Substitutions in a nanobody directed at a Flavobacteriaceae thioredoxin

A tryptophan lies immediately before the Cys-Gly-Pro-Cys motif with which thioredoxins reduce disulfide bonds. In the target considered here, a thioredoxin from Flavobacteriaceae, it borders a site made up of loops and an adjoining helix. The binder is a nanobody (VHH) of 119 residues. All structures and changes in binding described here are computed, and none is measured.

Target sequence: MTKFEALIQSDQFVLVDFFATWCGPCQMQAPVLEEVKATLKDEITIIKIDVDKNQALTAQYSTQYNMRGVPTLMLFRQGKLLWKQSGYTDKQTLLYQFDQFKNKY

Starting nanobody: EVQLVESGGGLVQPGRSLTLSCAASGFTLSTGLSGWYRQAPGKQRELVAAINRRGTWYADSVKGRFTISRDNAKNSIYLQMNSLRPEDTALYYCARLRLNRGGRFENYWGQGTQVTVSS

Folding the sequences together gives this model.
């Protein structure tokens, strides 16, 4: 079991950012995720996956979770995909969505 | 024009072996991730094995039994399937994962080759 797979299976809320370094909306997403982490601290774990450097993992998740492109955010806990968001997503939206799922799980 | 053509499928008994082949035209396989997916009736298509310039990857269900390889001179990839089991029965697709300039994935797929493992 890889470190990534272990985190996804854990009791932590794990937000995964599938991105490419050359992708404009992905570049806009990066500082937003830093702010989200600063706000939520230990409530969330954020993992960034460079799709060009992680092609097999990306292919696996693209098929399993119908990921169409980058950026794509996926929230996991205990091996379950709780939600998926395609495209750039601002801080306010991310914090609101997390609060909704935190209260359910 | 991009084309992927699979061959080598068939009906085999459990415990036997098969080799699948995939020939590519219109692009060079060695420049990215290429692989084999499979889809059993009523199941989701799953990545089985993949290869790129950094190495190979295998799904846990086939690790130790299947081996992917690439022949760059023939622009082809292969899947050696040993110790076949009934649960390996599926339509096997050769595929190439490509991220386009717009940030969207474009998977190139073959038509598939059927593998049936039955006594």
């Amino acid at each position: 079991m890889t470190k990534f797979e272990a985190l996804i299976q854990s009791d932590q809320f794990v937000l995964v950012d599938f991105f490419a370094t050359w992708c404009g909306p992905c570049q806009m997403q990066a500082p937003v995720l830093e702010e989200v982490k600063a706000t939520l601290k230990d409530e969330i774990t954020i993992i960034k996956i460079d799709v060009d450097k992680n092609q097999a993992l990306t292919a696996q998740y693209s098929t399993q979770y119908n990921m169409r492109g980058v950026p794509t955010l996926m929230l996991f806990r205990q091996g379950k995909l709780l939600w998926k968001q395609s495209g750039y997503t601002d801080k306010q939206t991310l914090l609101y969505q997390f609060d909704q799922f935190k209260n359910k799980y | 024009e991009v084309q992927l053509v699979e061959s080598g499928g068939g009906l085999v008994q459990p415990g036997r072996s098969l080799t699948l082949s995939c020939a590519a035209s219109g692009f060079t396989l060695s420049t990215g991730l290429s692989g084999w997916y499979r889809q059993a009736p009523g199941k989701q298509r799953e990545l089985v094995a993949a290869i790129n310039r950094r190495g190979t990857w295998y799904a846990d269900s086939v690790k130790g039994r299947f081996t992917i390889s690439r022949d760059n001179a023939k622009n082809s990839i292969y899947l050696q399937m040993n110790s076949l089991r009934p649960e390996d029965t599926a339509l096997y697709y050769c595929a190439r994962l490509r991220l386009n300039r717009g940030g969207r994935f474009e998977n190139y797929w073959g038509q598939g080759t059927q593998v049936t493992v039955s006594s």

Residues are numbered sequentially along each chain, not by an antibody scheme. In the starting model, the nanobody's framework, Leu33 of CDR1, Asn52 and Trp57 of CDR2, and Leu97 of CDR3 meet the target helix running from Gln55 to Gln64. CDR3 also reaches target Trp22 and the target loop from Met67 to Val70. Each variant is compared with the parent sequence from which it is made, meaning the best design up to that point.

1. The substitution p.Arg54Glu reverses the charge of a CDR2 residue that has no persistent contact with the target. Predicted affinity increases, and the variant becomes the parent sequence. Glu54 makes no lasting contact either, so direct contacts do not explain the gain. Target Lys53 is nearby, and a more favorable electrostatic environment is one possibility.

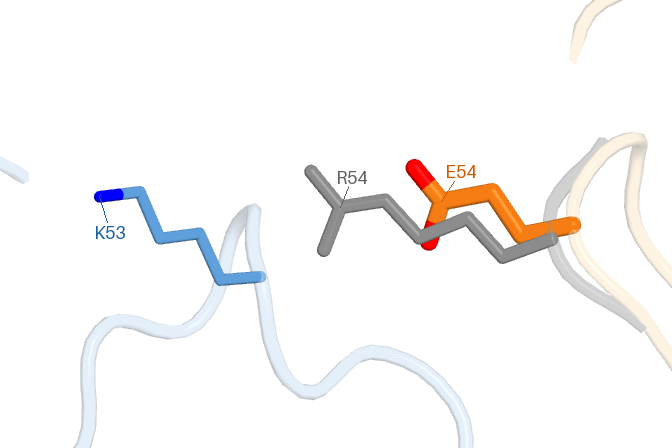
The p.Arg54Glu substitution near target Lys53, with the old side chain in gray, the new one in orange and the target in blue. These views use one predicted model apiece and draw its polar contacts as dashes; some don't hold up in repeat predictions, and the text doesn't count them.

2. In p.Asn52Asp, a carboxylate replaces the CDR2 amide that hydrogen-bonds to target Gln55. The variant is predicted to bind far worse and is discarded. It cannot be placed reliably on the target. Aspartate keeps the shape of asparagine but adds a charge and loses the side-chain hydrogen-bond donor, either of which may upset the pairing.

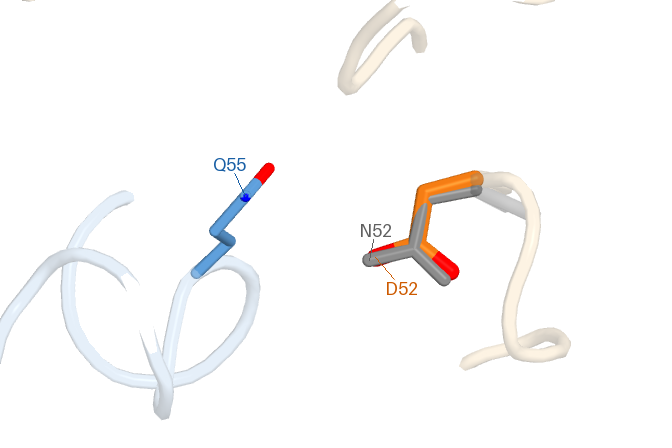
The p.Asn52Asp substitution beside target Gln55.

3. Arg104 of CDR3 only grazes target Arg68 and Gly69, and p.Arg104Val makes it short and uncharged. Predicted binding is essentially unchanged, so the parent sequence keeps arginine. Valine brushes the same residues, while binder Leu47 gains a contact with target Ala56. The arginine side chain appears to offer little net benefit.

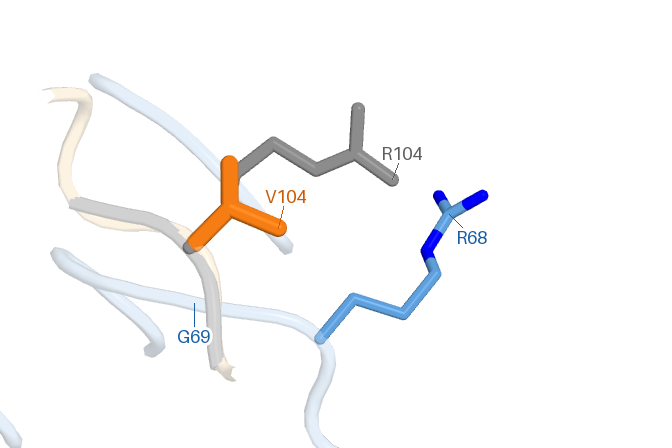
The p.Arg104Val substitution with target Arg68 and Gly69.

4. With p.Asn100Thr, a CDR3 residue in glancing contact with target Trp22 becomes another small polar one. Predicted affinity stays about the same, and the substitution is not carried forward. Threonine is just as marginal to Trp22, suggesting that neither side chain contributes much.

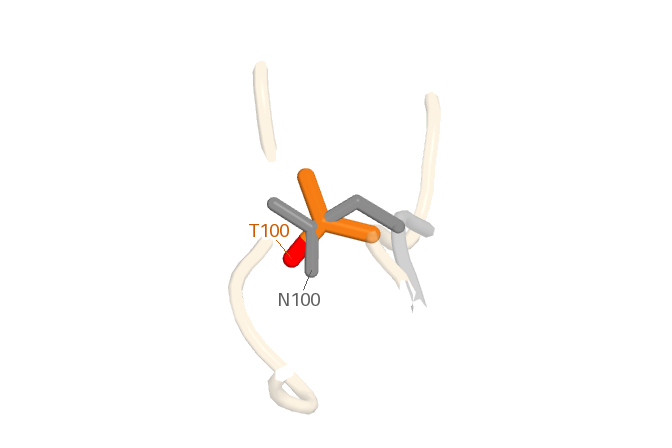
The p.Asn100Thr substitution, with no target residue close enough to be drawn.

5. The indole of binder Trp57 lies against Ala56 and Gln60 of the target helix, and p.Trp57Val exchanges it for a small branched group. Predicted binding is much weaker, and tryptophan stays. No dependable model of the complex emerges. Valine is hydrophobic but probably too short to cover the same stretch of helix.

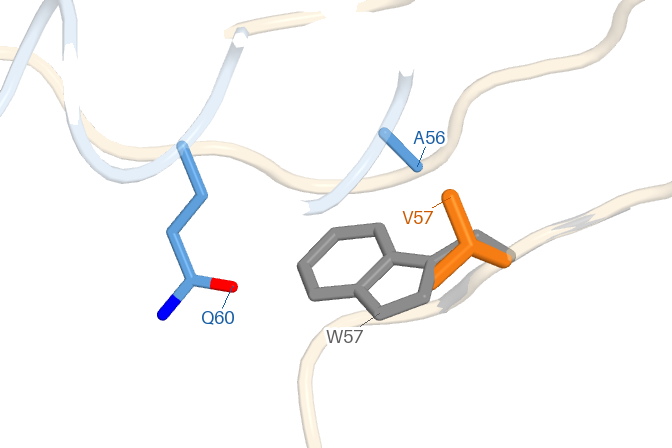
The p.Trp57Val variant laid onto the pose of the parent sequence, with target Ala56 and Gln60.

6. The substitution p.Asn52His puts an imidazole in place of the binder amide bonded to target Gln55. It is expected to hurt greatly and is not kept. The position of this variant on the target is uncertain. Histidine can donate and accept hydrogen bonds, so this result and that of aspartate together suggest a need for both the size and the bonding pattern of asparagine.

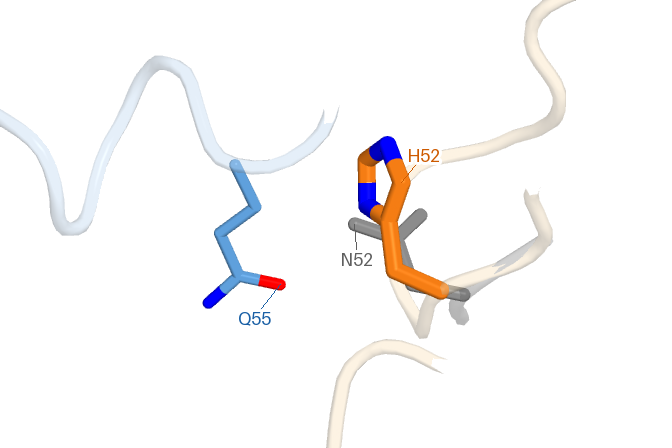
The p.Asn52His substitution beside target Gln55.

7. Arg101 of CDR3 skims target Trp22, and p.Arg101Tyr gives it an aromatic side chain. Predicted affinity decreases, leaving the parent sequence as it is. Tyrosine remains at the fringe of Trp22 without stacking against it, and the contacts offer no clear reason for the loss.

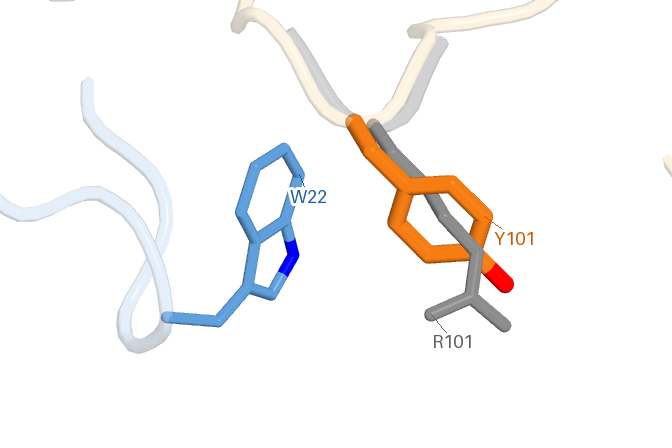
The p.Arg101Tyr substitution near target Trp22.

8. In p.Trp57Gln, a flexible polar side chain replaces the binder ring that covers target Ala56 and Gln60. This variant is predicted to bind much worse and is set aside. Gln57 scarcely reaches Ala56 and loses Gln60. Elsewhere, binder Asn107 gains a hydrogen bond to target Ser62 and binder Trp109 meets target Thr63, but these additions apparently cannot make up for the indole.

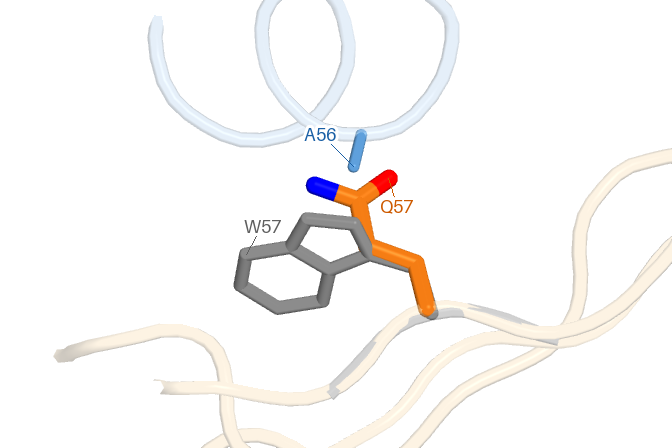
The p.Trp57Gln substitution near target Ala56, with the earlier binder laid onto the variant's pose.

9. The substitution p.Trp57Met places a long hydrophobic chain where the binder's indole meets target Ala56 and Gln60. Predicted affinity decreases sharply, so Trp57 is retained. The modelled arrangement is too uncertain for contacts to be assigned. With valine, glutamine and methionine all falling short, the helix seems to call for a broad, rigid ring.

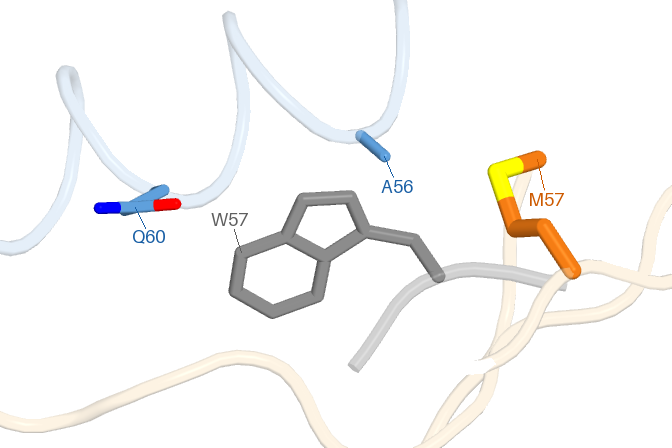
The p.Trp57Met substitution with target Ala56 and Gln60.

10. Phe105 of CDR3 nestles among target Thr58, Met67, Arg68 and Gly69, with a backbone-to-backbone hydrogen bond to Arg68, and p.Phe105Tyr adds a hydroxyl to its ring. Predicted binding is weaker, and phenylalanine stays. Tyrosine preserves all these contacts, so they do not account for the difference. Its hydroxyl may be costly to bury between helix and loop without a polar partner.

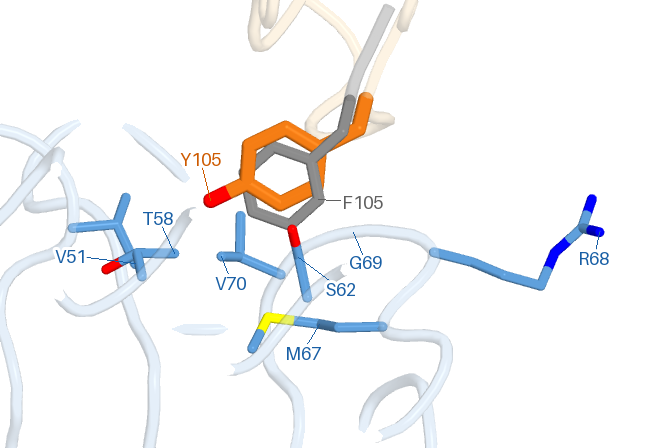
The p.Phe105Tyr substitution among target Val51, Thr58, Ser62 and Met67 to Val70.

11. Gly103 of CDR3 forms a main-chain hydrogen bond with the backbone of target Val70, and p.Gly103Asp gives it a short acidic side chain. The variant is predicted to bind far worse and is dropped. No trustworthy placement is obtained. A plausible cause is the cost of stripping water from a carboxylate beside the largely nonpolar target residues Trp22, Pro25 and Val70.

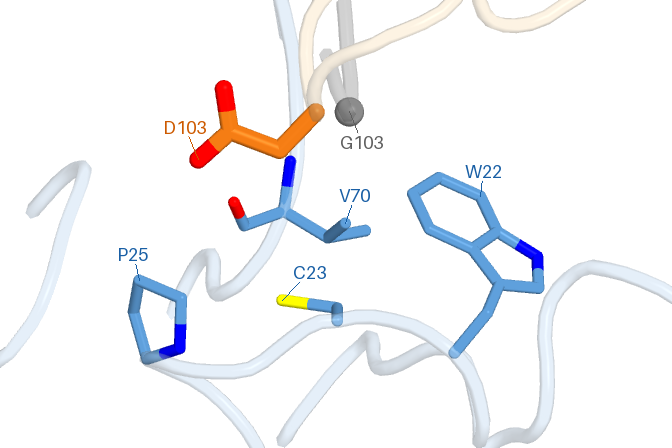
The p.Gly103Asp substitution with target Trp22, Cys23, Pro25 and Val70.

12. With p.Arg101Trp, an indole replaces the binder arginine at the edge of target Trp22. The change is expected to hurt and is not adopted. Like tyrosine, tryptophan makes only slight contact with Trp22. The charge or flexibility of arginine may matter in a way that the contacts do not reveal.

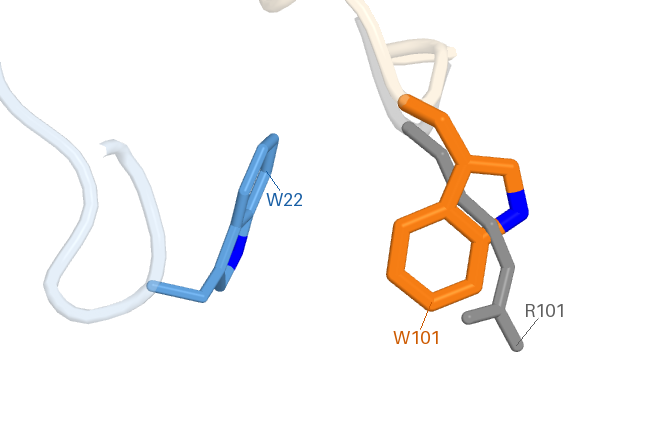
The p.Arg101Trp substitution near target Trp22.

13. The substitution p.Arg104Trp introduces a bulky ring where the binder lightly touches target Arg68 and Gly69. Predicted affinity decreases, and the parent sequence stands. Trp104 does rest against Arg68, which shows that added contact need not improve a prediction. Since valine is tolerated, the bulk of the ring is a likelier cause than the loss of charge.

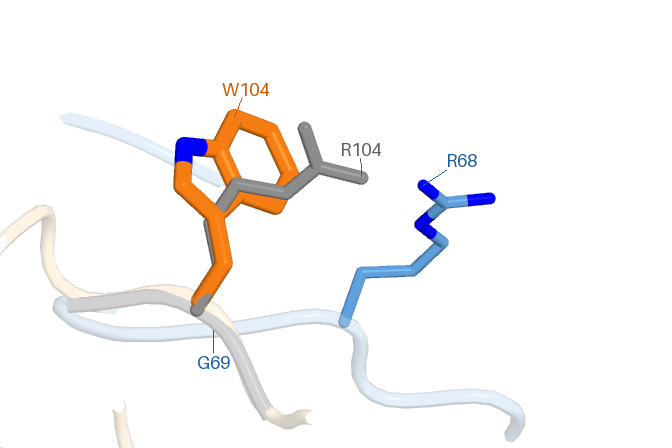
The p.Arg104Trp substitution with target Arg68 and Gly69.

14. In p.Phe105Gly, the binder residue seated between target Thr58 and the Met67 to Gly69 segment is reduced to its backbone. Predicted binding is far weaker, and the variant is rejected. Its orientation on the target is unresolved. Removing the ring probably leaves a gap and may loosen the backbone that pairs with target Arg68.

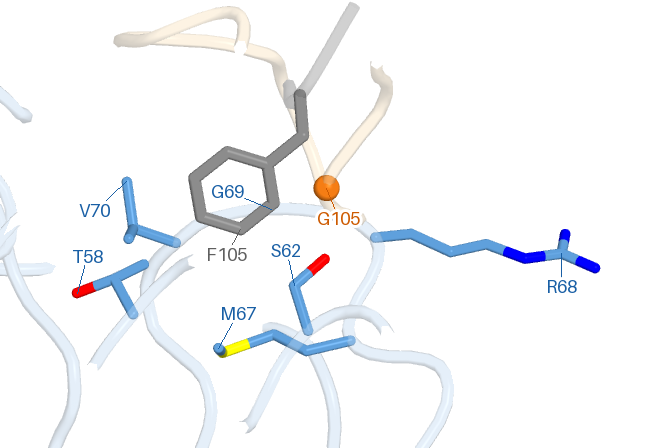
The p.Phe105Gly variant laid onto the pose of the parent sequence, with target Thr58, Ser62 and Met67 to Val70.

15. The substitution p.Gly103Tyr adds a large aromatic side chain to the binder residue whose backbone bonds to target Val70. The variant is predicted to bind better and becomes the parent sequence, with Glu54 retained. Tyr103 keeps the hydrogen bond and lies against target Trp22, Cys23, Pro25 and Val70, while binder Leu97 gains contact with target Thr58. There is thus room for a side chain here, and the ring likely helps by covering a nonpolar patch that glycine leaves open and aspartate suits poorly.

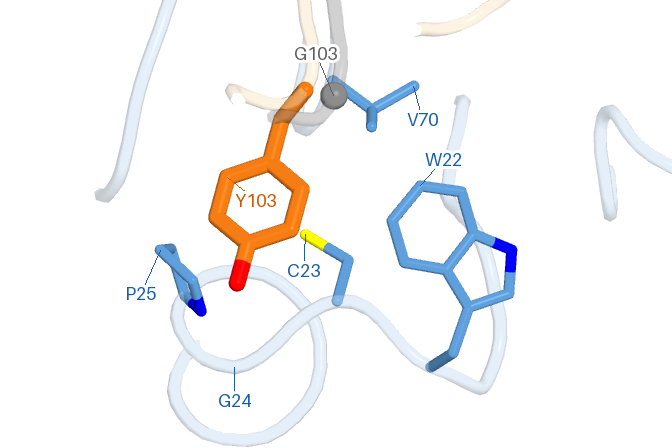
The p.Gly103Tyr substitution with target Trp22 to Pro25 and Val70.

16. Binder Tyr103 now contacts target Trp22, Cys23, Pro25 and Val70, and p.Tyr103Met trades its ring for a flexible thioether. Predicted affinity decreases greatly, so tyrosine is kept. Methionine reaches the same residues and retains the backbone bond, leaving the loss unexplained by contacts alone. A flat, rigid ring may fit the tryptophan and proline more closely and give up less freedom on binding.

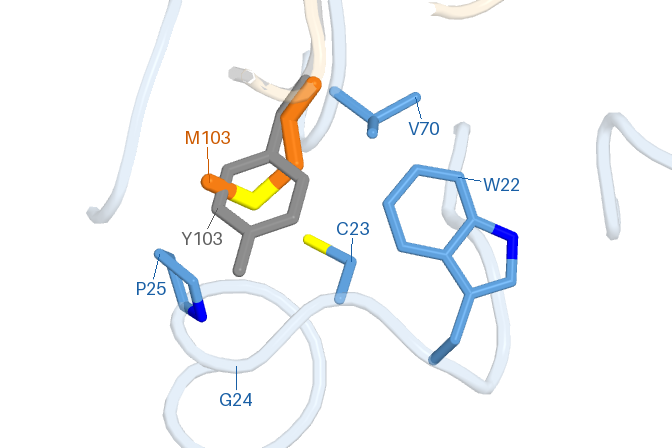
The p.Tyr103Met substitution with target Trp22 to Pro25 and Val70.

17. Leu97, near the start of CDR3, sits against Thr58 and Ala59 of the target helix, and p.Leu97Phe enlarges it. Predicted binding is stronger, and the substitution is carried forward. Phe97 holds both contacts and extends to target Ser62, one helical turn along, probably filling the space beside the helix more completely.

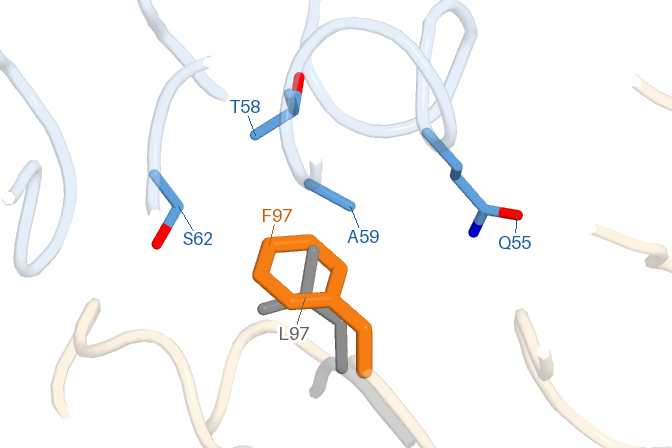
The p.Leu97Phe substitution with target Gln55, Thr58, Ala59 and Ser62.

The best design overall combines p.Arg54Glu, p.Gly103Tyr and p.Leu97Phe. It is predicted to bind far better than the starting nanobody, and its interface is modelled with confidence.

Final nanobody: EVQLVESGGGLVQPGRSLTLSCAASGFTLSTGLSGWYRQAPGKQRELVAAINREGTWYADSVKGRFTISRDNAKNSIYLQMNSLRPEDTALYYCARFRLNRGYRFENYWGQGTQVTVSS

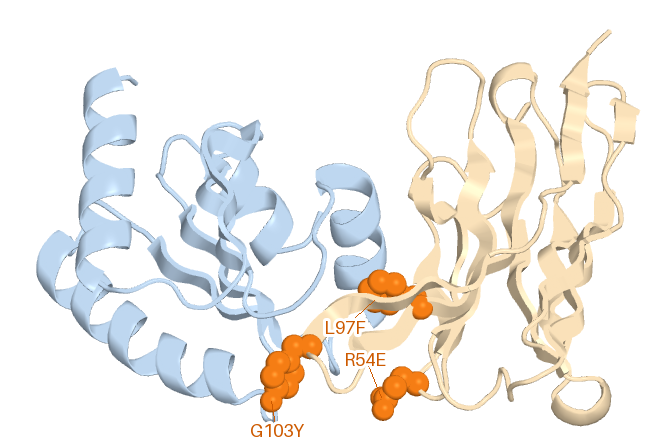
The whole final complex, with the target in pale blue, the binder in pale orange and the side chains that differ from the start as orange spheres.

Against this thioredoxin, the predictions favor aromatic side chains on largely uncharged surfaces, held in register by hydrogen bonds. Along the target helix, they favor binder Trp57 over target Ala56 and Gln60, binder Phe97 against target Thr58, Ala59 and Ser62, and the neutral amide of binder Asn52 paired with target Gln55. At the target loops, they favor binder Tyr103 on the patch around Trp22 and binder Phe105 beside Met67 to Val70, with backbone bonds to target Val70 and Arg68, respectively. Binder Leu33, Tyr37, Gln44, Leu47 and Leu99 complete the interface, although their alternatives are untested.

At the binder's periphery, the predictions prefer glutamate to arginine at position 54 and tolerate threonine at 100 and valine at 104. Binder Arg104 ends up near the like charge of target Arg68, yet neither uncharged replacement, each made in an earlier parent sequence, improves predicted binding. The changes they disfavor in the binder are a smaller side chain at 57, aspartate or histidine at 52, aspartate or methionine at 103, and a hydroxylated or missing ring at 105. They also disfavor aromatic rings at the marginal positions 101 and 104, so added bulk is expected to help only where the target offers a complementary surface.